The target was a bacterial protein containing a DUF721 domain. Its binding site ran from a hydrophobic patch near the N terminus, along a helical surface of mixed character, to a strand bearing both acidic and basic side chains.

Target sequence: MKRLSDVLGTVFADGDVPNAARANMVMRQWPTAVGEILGQHSVADRYDHGVLWVEASGSAWAQEIRMSQGAILERLNEMAGEQLFREIRVLHRSRKPEMLR

The starting design was a three-helix minibinder of 82 residues: HEDEDDSEDARRRRRVERFLYEQLYILMQAALRIRSKKQKREAIKALRKLIKYAKNSKYYNKTIEKIVKTFEKLLEAVKEAQ

Co-folded model of the target and the binder:
């Protein structure tokens, strides 16, 4: 008989999928990490191998996030309880139409 | 063609991927708390549904394939647990 916790250790072994699952849960709290103002003008889009991709609504907001990257990463990793996020990459784009959520 | 068309389709694909990552996390946490035969059956049912959904997605790709393999490992673990 195998204990579930023992078998789940194998499923949770270091790997891209478990890391991305945990990262996506932290990403739901993006406004907490960046503050209300930046949160209203940006969204955490996806996580890939330590890199968080963020979309901002214009070049000025994108630059603000880039300038604050170190502080934002520290907050995200504190929220995760581990060193999960290593880099933030920011995109800004014209939208057609408004984002639908 | 148009970047906007690729961008729209890419956004829909990423929403599916995000949904699957979120469900994986939720089910991983729920599996740790299984204490009854009923909870075990419910977890198995949910995992089977998610695997079927993911495999039938029109956005099926290498990322979703990796998530499915992880769902399948979790399903096997839950089925083997006492």
């Amino acid at each position: 008989m195998k204990r579930l916790s023992d078998v789940l250790g194998t499923v949770f072994a270091d790997g891209d999928v478990p890391n991305a699952a945990r990262a996506n849960m932290v990403m739901r709290q993006w406004p907490t990490a960046v503050g209300e103002i930046l949160g209203q003008h940006s969204v955490a889009d996806r996580y890939d191998h330590g890199v968080l991709w963020v979309e901002a609504s214009g070049s000025a907001w994108a630059q603000e996030i880039r300038m604050s990257q170190g502080a934002i990463l520290e907050r995200l990793n504190e929220m995760a309880g581990e060193q999960l996020f290593r880099e933030i990459r920011v995109l800004h784009r014209s939208r057609k139409p408004e984002m639908l959520r | 063609h148009e970047d906007e068309d690729d961008s729209e389709d890419a956004r829909r694909r990423r929403r599916v991927e995000r949904f699957l990552y979120e469900q994986l996390y939720i089910l991983m946490q729920a599996a740790l708390r299984i204490r009854s035969k009923k909870q075990k059956r419910e977890a198995i049912k949910a995992l089977r549904k998610l695997i079927k959904y993911a495999k039938n997605s029109k956005y099926y790709n290498k990322t979703i394939e990796k998530i499915v393999k992880t769902f399948e490992k979790l399903l096997e673990a839950v089925k083997e647990a006492q």

All structures and outcomes described here came from computational prediction, and none was measured in the laboratory.

In the starting model, the binder's first helix supplied most of the interface. Its Arg14 and Glu22 formed salt bridges with target Asp45 and Arg28, and its Arg18 hydrogen-bonded to the backbone of target Ala44. Binder Tyr21 and Tyr25 lay against the middle of the site, while binder Met28, Leu32 and residues in and just beyond the third helix covered the hydrophobic patch. Each step altered the best design so far, termed the incumbent.

The first step combined A77Y and Q82N, and the variant ranked worse. In the third helix, Ala77 had rested against target Val7, and the tyrosine extended this contact to Val11 and Phe12. At the binder's C terminus, Asn82 gave up a glancing contact with target Met1. Wider hydrophobic coverage thus did not ensure a better design, although the two effects could not be separated. Neither substitution was kept.

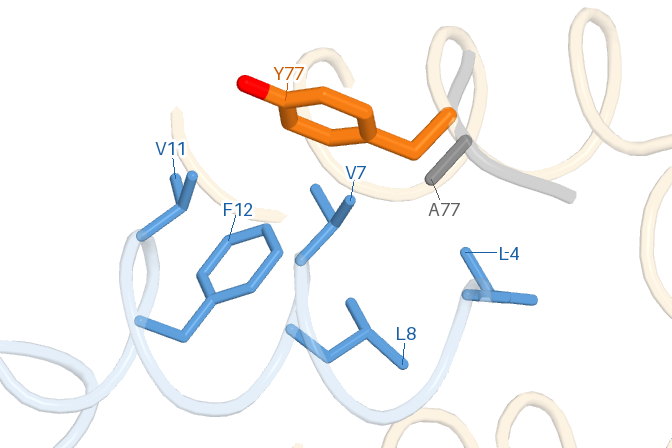
A77Y near target Val7, Val11 and Phe12, with the old side chain in gray, the new one in orange and target residues in blue. Here and below, any dashes link polar atoms that lie close in one sampled model; a bond that most other predictions lack is treated as absent in the text.

With Y25L, in the first helix, predicted binding was stronger. The tyrosine had lain against target Arg22 and Met25, whereas the leucine contacted Ala21 and Arg22. Binder Arg18 also gained packing and a hydrogen bond with target Asn24. A compact aliphatic side chain may have fitted better beside the target's small alanine, letting neighbouring parts of the helix settle. This variant became the incumbent.

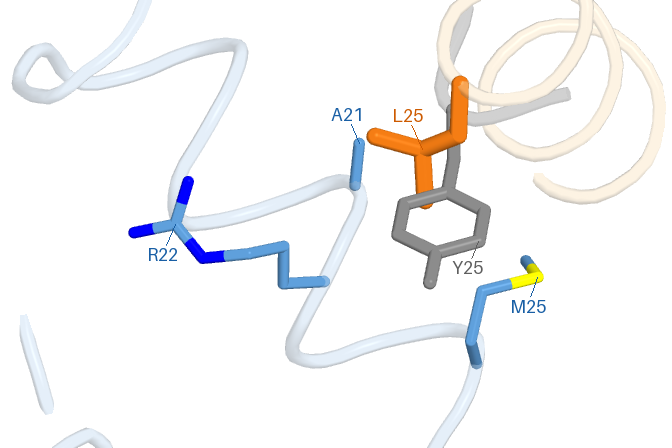
Y25L beside target Ala21, Arg22 and Met25.

One helical turn away, Y21F weakened predicted binding and was set aside. Both rings contacted target Ala20, Ala21 and Asn24, and the only change elsewhere was that binder Arg14 no longer sat near the like-charged target Arg46. These contacts did not explain the cost of removing the hydroxyl group.

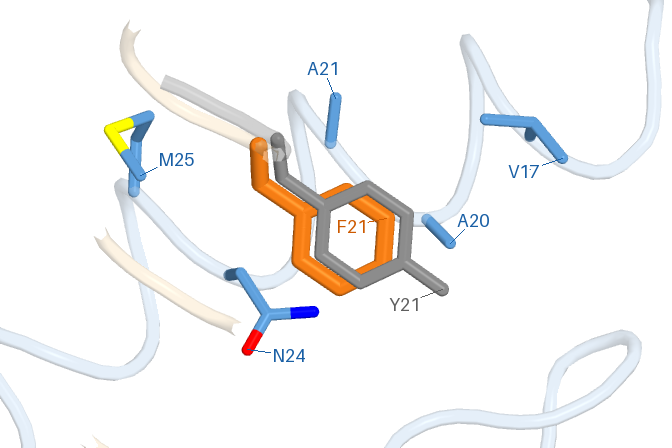
Y21F with target Ala20, Ala21 and Asn24.

D3E, in the binder's N-terminal loop, left the ranking essentially unchanged. The aspartate had only grazed target Lys96, and the longer glutamate found no lasting partner. A marginal contact was apparently dispensable, and the incumbent stood.

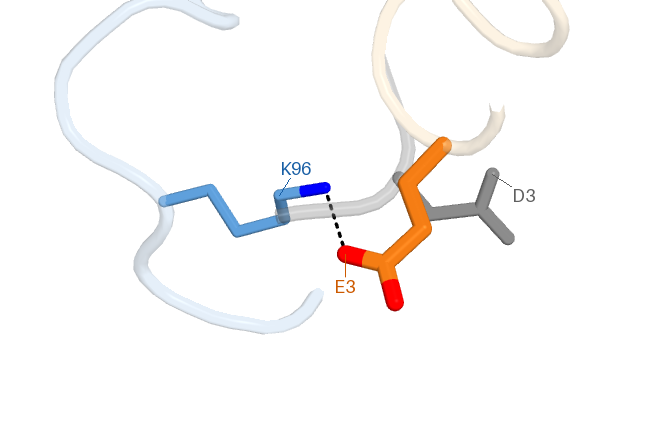
D3E and target Lys96.

The Y21H variant was predicted to bind far more weakly and was discarded. Where the tyrosine had covered target Ala20, Ala21 and Asn24, the histidine variant could not be placed on the target with confidence. A smaller, more polar ring was probably a poor cover for the two alanine methyl groups, though no reliable structure was available to confirm this.

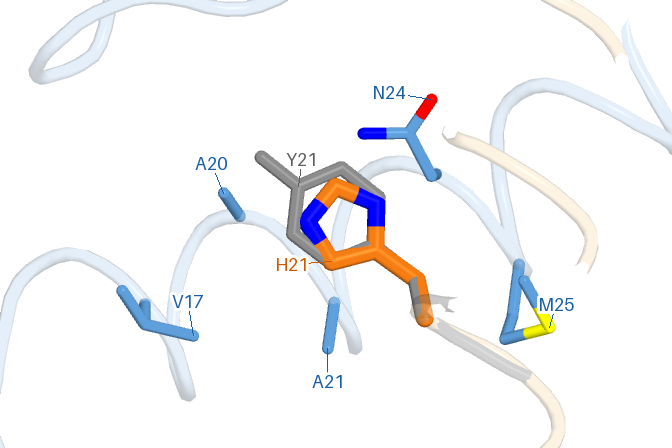
Y21H, laid onto the earlier design's pose, near target Ala20, Ala21 and Asn24.

The next step, E2Y, ranked about level with the incumbent and was not adopted. Glu2, in the N-terminal loop, had made no consistent contact, whereas the tyrosine hydrogen-bonded to target Asp45 and Glu55 and lay against Arg46, Trp53 and Leu91. The binder shifted and gained two hydrogen bonds involving backbone atoms, but its Arg18 and Thr70 lost their packing with target Asn24 and Phe12, respectively. Gains at the edge of the site may have been offset by these losses within it.

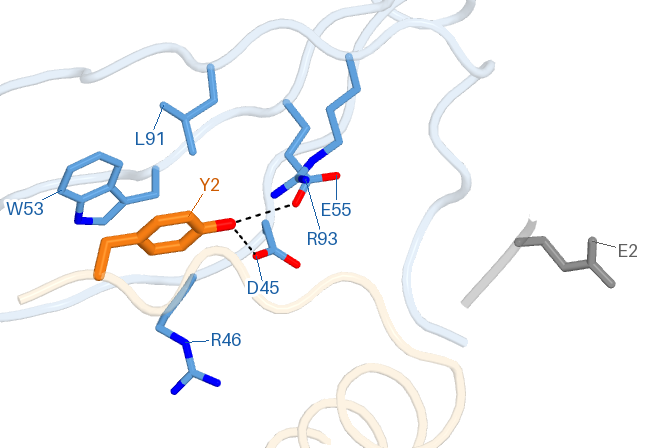
E2Y, with the old binder laid onto the new pose, among target Asp45, Arg46, Trp53, Glu55 and Leu91.

R18P ranked far worse and was rejected. Arg18 had tied the first helix to two parts of the target, hydrogen-bonding to Asn24 and to the backbone of Ala44. Proline merely brushed target Asn24 and Arg28, the binder moved, and its Arg14 lost the salt bridge to target Asp45. Proline cannot donate hydrogen bonds and tends to distort the middle of a helix, so both lost chemistry and altered shape probably contributed.

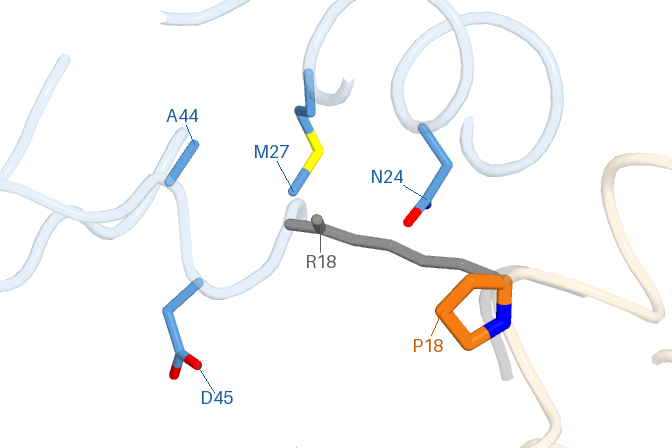
R18P with target Asn24, Met27, Ala44 and Asp45.

When Y21F was paired with L32M, the design was predicted to bind more tightly, and both substitutions were carried forward. Phe21 kept the tyrosine's contacts with target Ala20, Ala21 and Asn24. Further along the first helix, Leu32 had touched target Ser5 and Leu8, while methionine touched only Leu8. Binder Arg13 gained a salt bridge to target Asp45, and binder Arg14 met target Val43 and was no longer close to Arg46. Since Y21F alone had ranked worse against the same incumbent, L32M made the difference in this pairing, perhaps because its flexible side chain allowed a small adjustment of the helix.

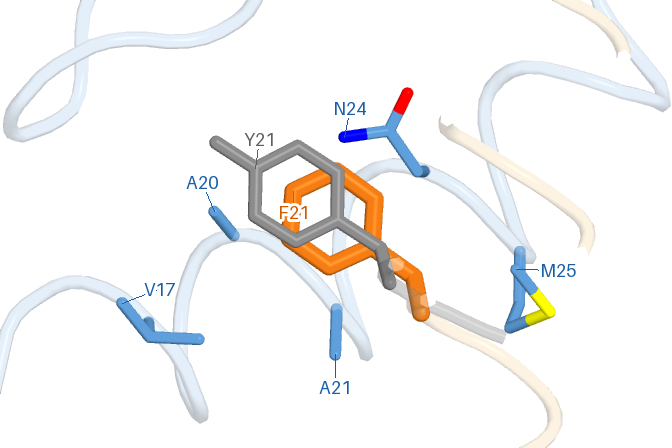
Y21F against target Val17, Ala20, Ala21, Asn24 and Met25.

Predicted binding was far weaker after E4Y, which was not retained. Neither residue at this loop position held a stable contact with the target, yet the newly acquired contacts of binder Arg13 with target Asp45 and binder Arg14 with target Val43 disappeared. The effect seemed indirect, and the contacts did not reveal how it arose.

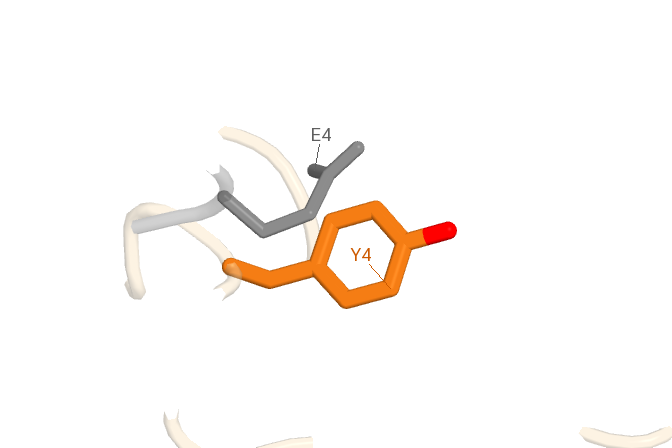
E4Y, with the old binder laid onto the new pose and no target residue near enough to be drawn.

L25Y, which restored the starting residue, ranked far worse. The side chain exchanged target Ala21 for Met25 while keeping Arg22, and the binder shifted. Its Glu22 and Leu24 gained packing with target Arg28 and Ala21, but its Arg13 lost the bridge to target Asp45 and its Arg14 left Val43. The bulkier ring appeared to reseat the helix at the expense of contacts with the strand. Leucine stayed.

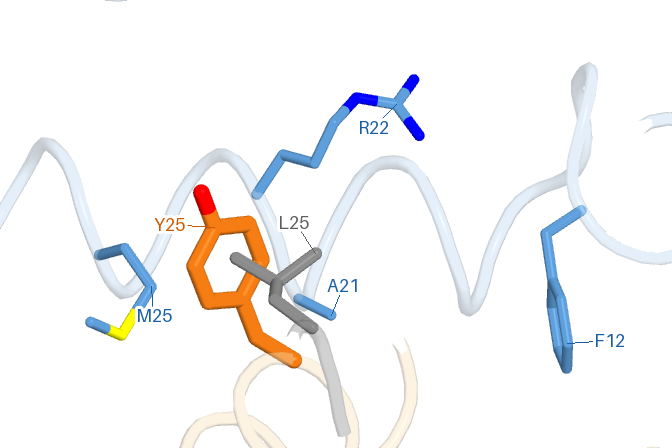
L25Y near target Phe12, Ala21, Arg22 and Met25.

D6P ranked better and entered the incumbent. Asp6 had had no regular partner on the target, the proline lightly touched target Arg95, and binder Met28 gained a contact with target Pro18. Unlike position 18, this position lay near the beginning of the first helix, where proline is generally well tolerated. It may have helped by restricting the backbone there, since its direct contact was slight.

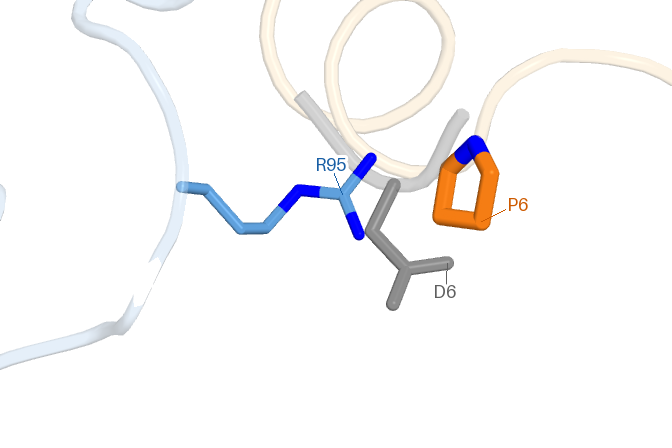
D6P and target Arg95.

Together, L25Y and K49G made predicted binding far weaker, and both were dropped. The tyrosine added target Met25 to leucine's contacts with Ala21 and Arg22, while position 49, in the second helix, had no persistent target contact before or after. Despite extra packing elsewhere, the salt bridges from binder Arg13 to target Asp45 and from binder Glu17 to target Arg46 were lost. Glycine could have destabilized its helix, but the result resembled that of L25Y alone.

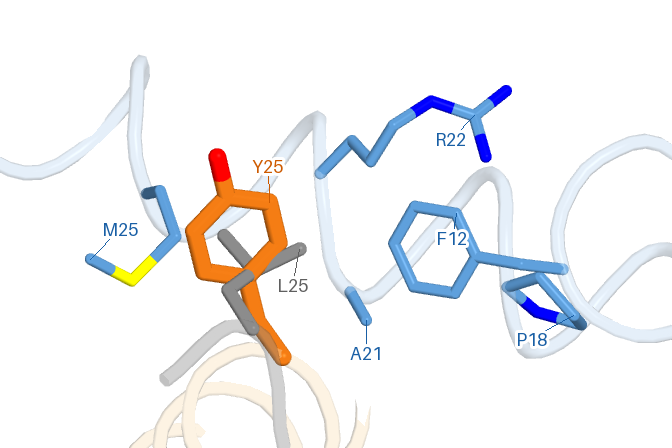
L25Y with target Pro18, Ala21, Arg22 and Met25.

M32K made no appreciable difference to the ranking, and methionine was retained. The lysine lay against target Ser5 instead of Leu8. Whatever methionine had contributed earlier therefore seemed not to depend on hydrophobic contact with that leucine. Methionine and lysine are both long and unbranched, and this shared flexibility may have mattered more.

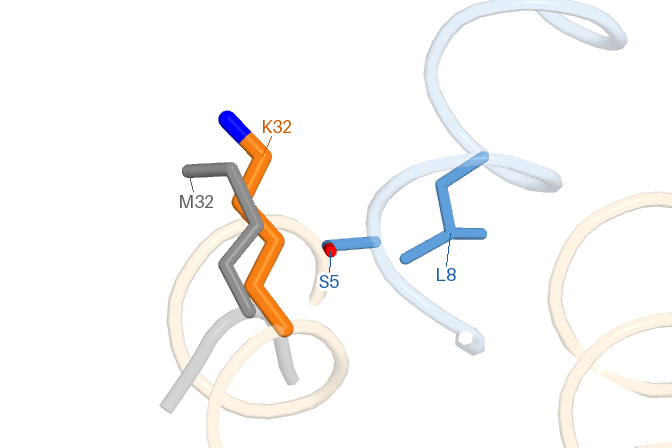
M32K beside target Ser5 and Leu8.

Applied alone to the incumbent carrying Pro6, L25Y again ranked far worse and was rejected. The ring contacted target Arg22 and Met25 but lost Ala21. Binder Ala31 and Ile34 gained contacts with target Leu8 and Leu4, while binder Arg13 and Glu17 lost their salt bridges to the strand. The tyrosine was thus sufficient for a large penalty without K49G.

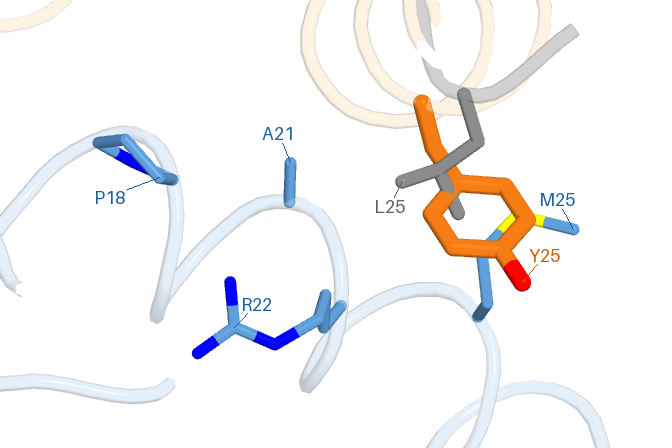
L25Y among target Pro18, Ala21, Arg22 and Met25.

A variant combining L25Y with K66R was predicted to bind far more weakly, leaving the incumbent in place. The tyrosine touched target Met25 as well as Ala21 and Arg22, and in the third helix Arg66 rested on target Val17, which the lysine had scarcely reached. The binder shifted, and the same two salt bridges broke. K66R was not tested separately, but it did not rescue the tyrosine.

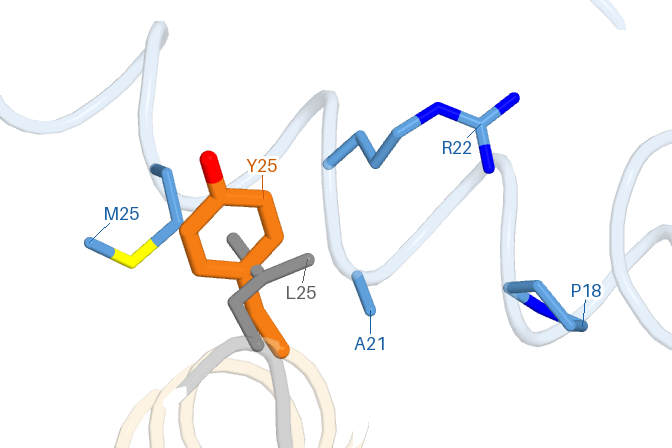
L25Y alongside target Pro18, Ala21, Arg22 and Met25.

R11M, in the first helix, ranked about the same as the incumbent and was not taken up. Arg11 had lain against the target's C-terminal Arg101, whereas methionine made no sustained contact. This pairing of two positively charged residues appeared to contribute little.

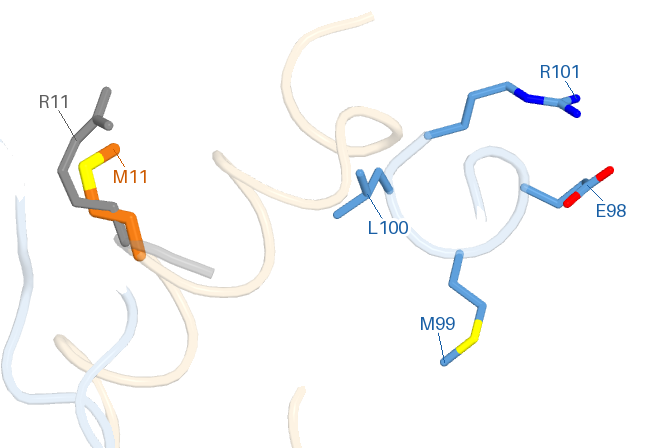
R11M near target Glu98, Met99, Leu100 and Arg101.

The best design overall carried D6P, Y21F, Y25L and L32M. It ranked far better than the starting design, and its interface was predicted with confidence.

Final sequence: HEDEDPSEDARRRRRVERFLFEQLLILMQAAMRIRSKKQKREAIKALRKLIKYAKNSKYYNKTIEKIVKTFEKLLEAVKEAQ

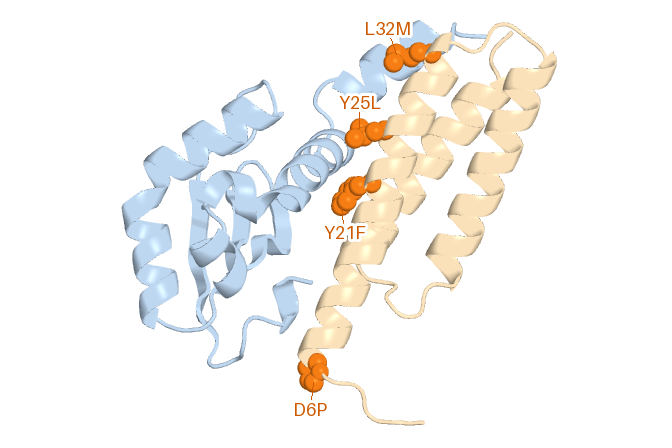
The whole final complex, with the target in pale blue, the binder in pale orange and the side chains that differ from the start as orange spheres.

Taken together, the predictions favored a binder whose first helix engaged both the target's helical surface and its charged strand. At the centre, they favored a large aromatic ring at binder position 21, over target Ala20, Ala21 and Asn24, and a compact leucine at position 25, against target Ala21 and Arg22. Although the best design carried Phe21, tyrosine ranked better in the only direct comparison. At the polar end, they favored Arg18, with its hydrogen bonds to target Asn24 and Ala44. In the best model, binder Arg13 and Arg14 also paired with target Asp45, Glu17 with target Arg46, and Glu22 with target Arg28, although these four positions were never varied.

The hydrophobic patch, formed by target Leu4, Val7, Leu8, Phe12 and Val17, was covered by the largely nonpolar binder residues Met28, Thr70, Leu74, Ala77 and Ala81. Beside them, the predictions accepted either methionine or lysine at position 32, and they favored proline at position 6, where the first helix began. They disfavored tyrosine at binder positions 25 and 4, histidine at 21, proline at 18, and the pairing of A77Y with Q82N. Additional packing did not improve predicted binding when it came at the cost of salt bridges to the target's strand.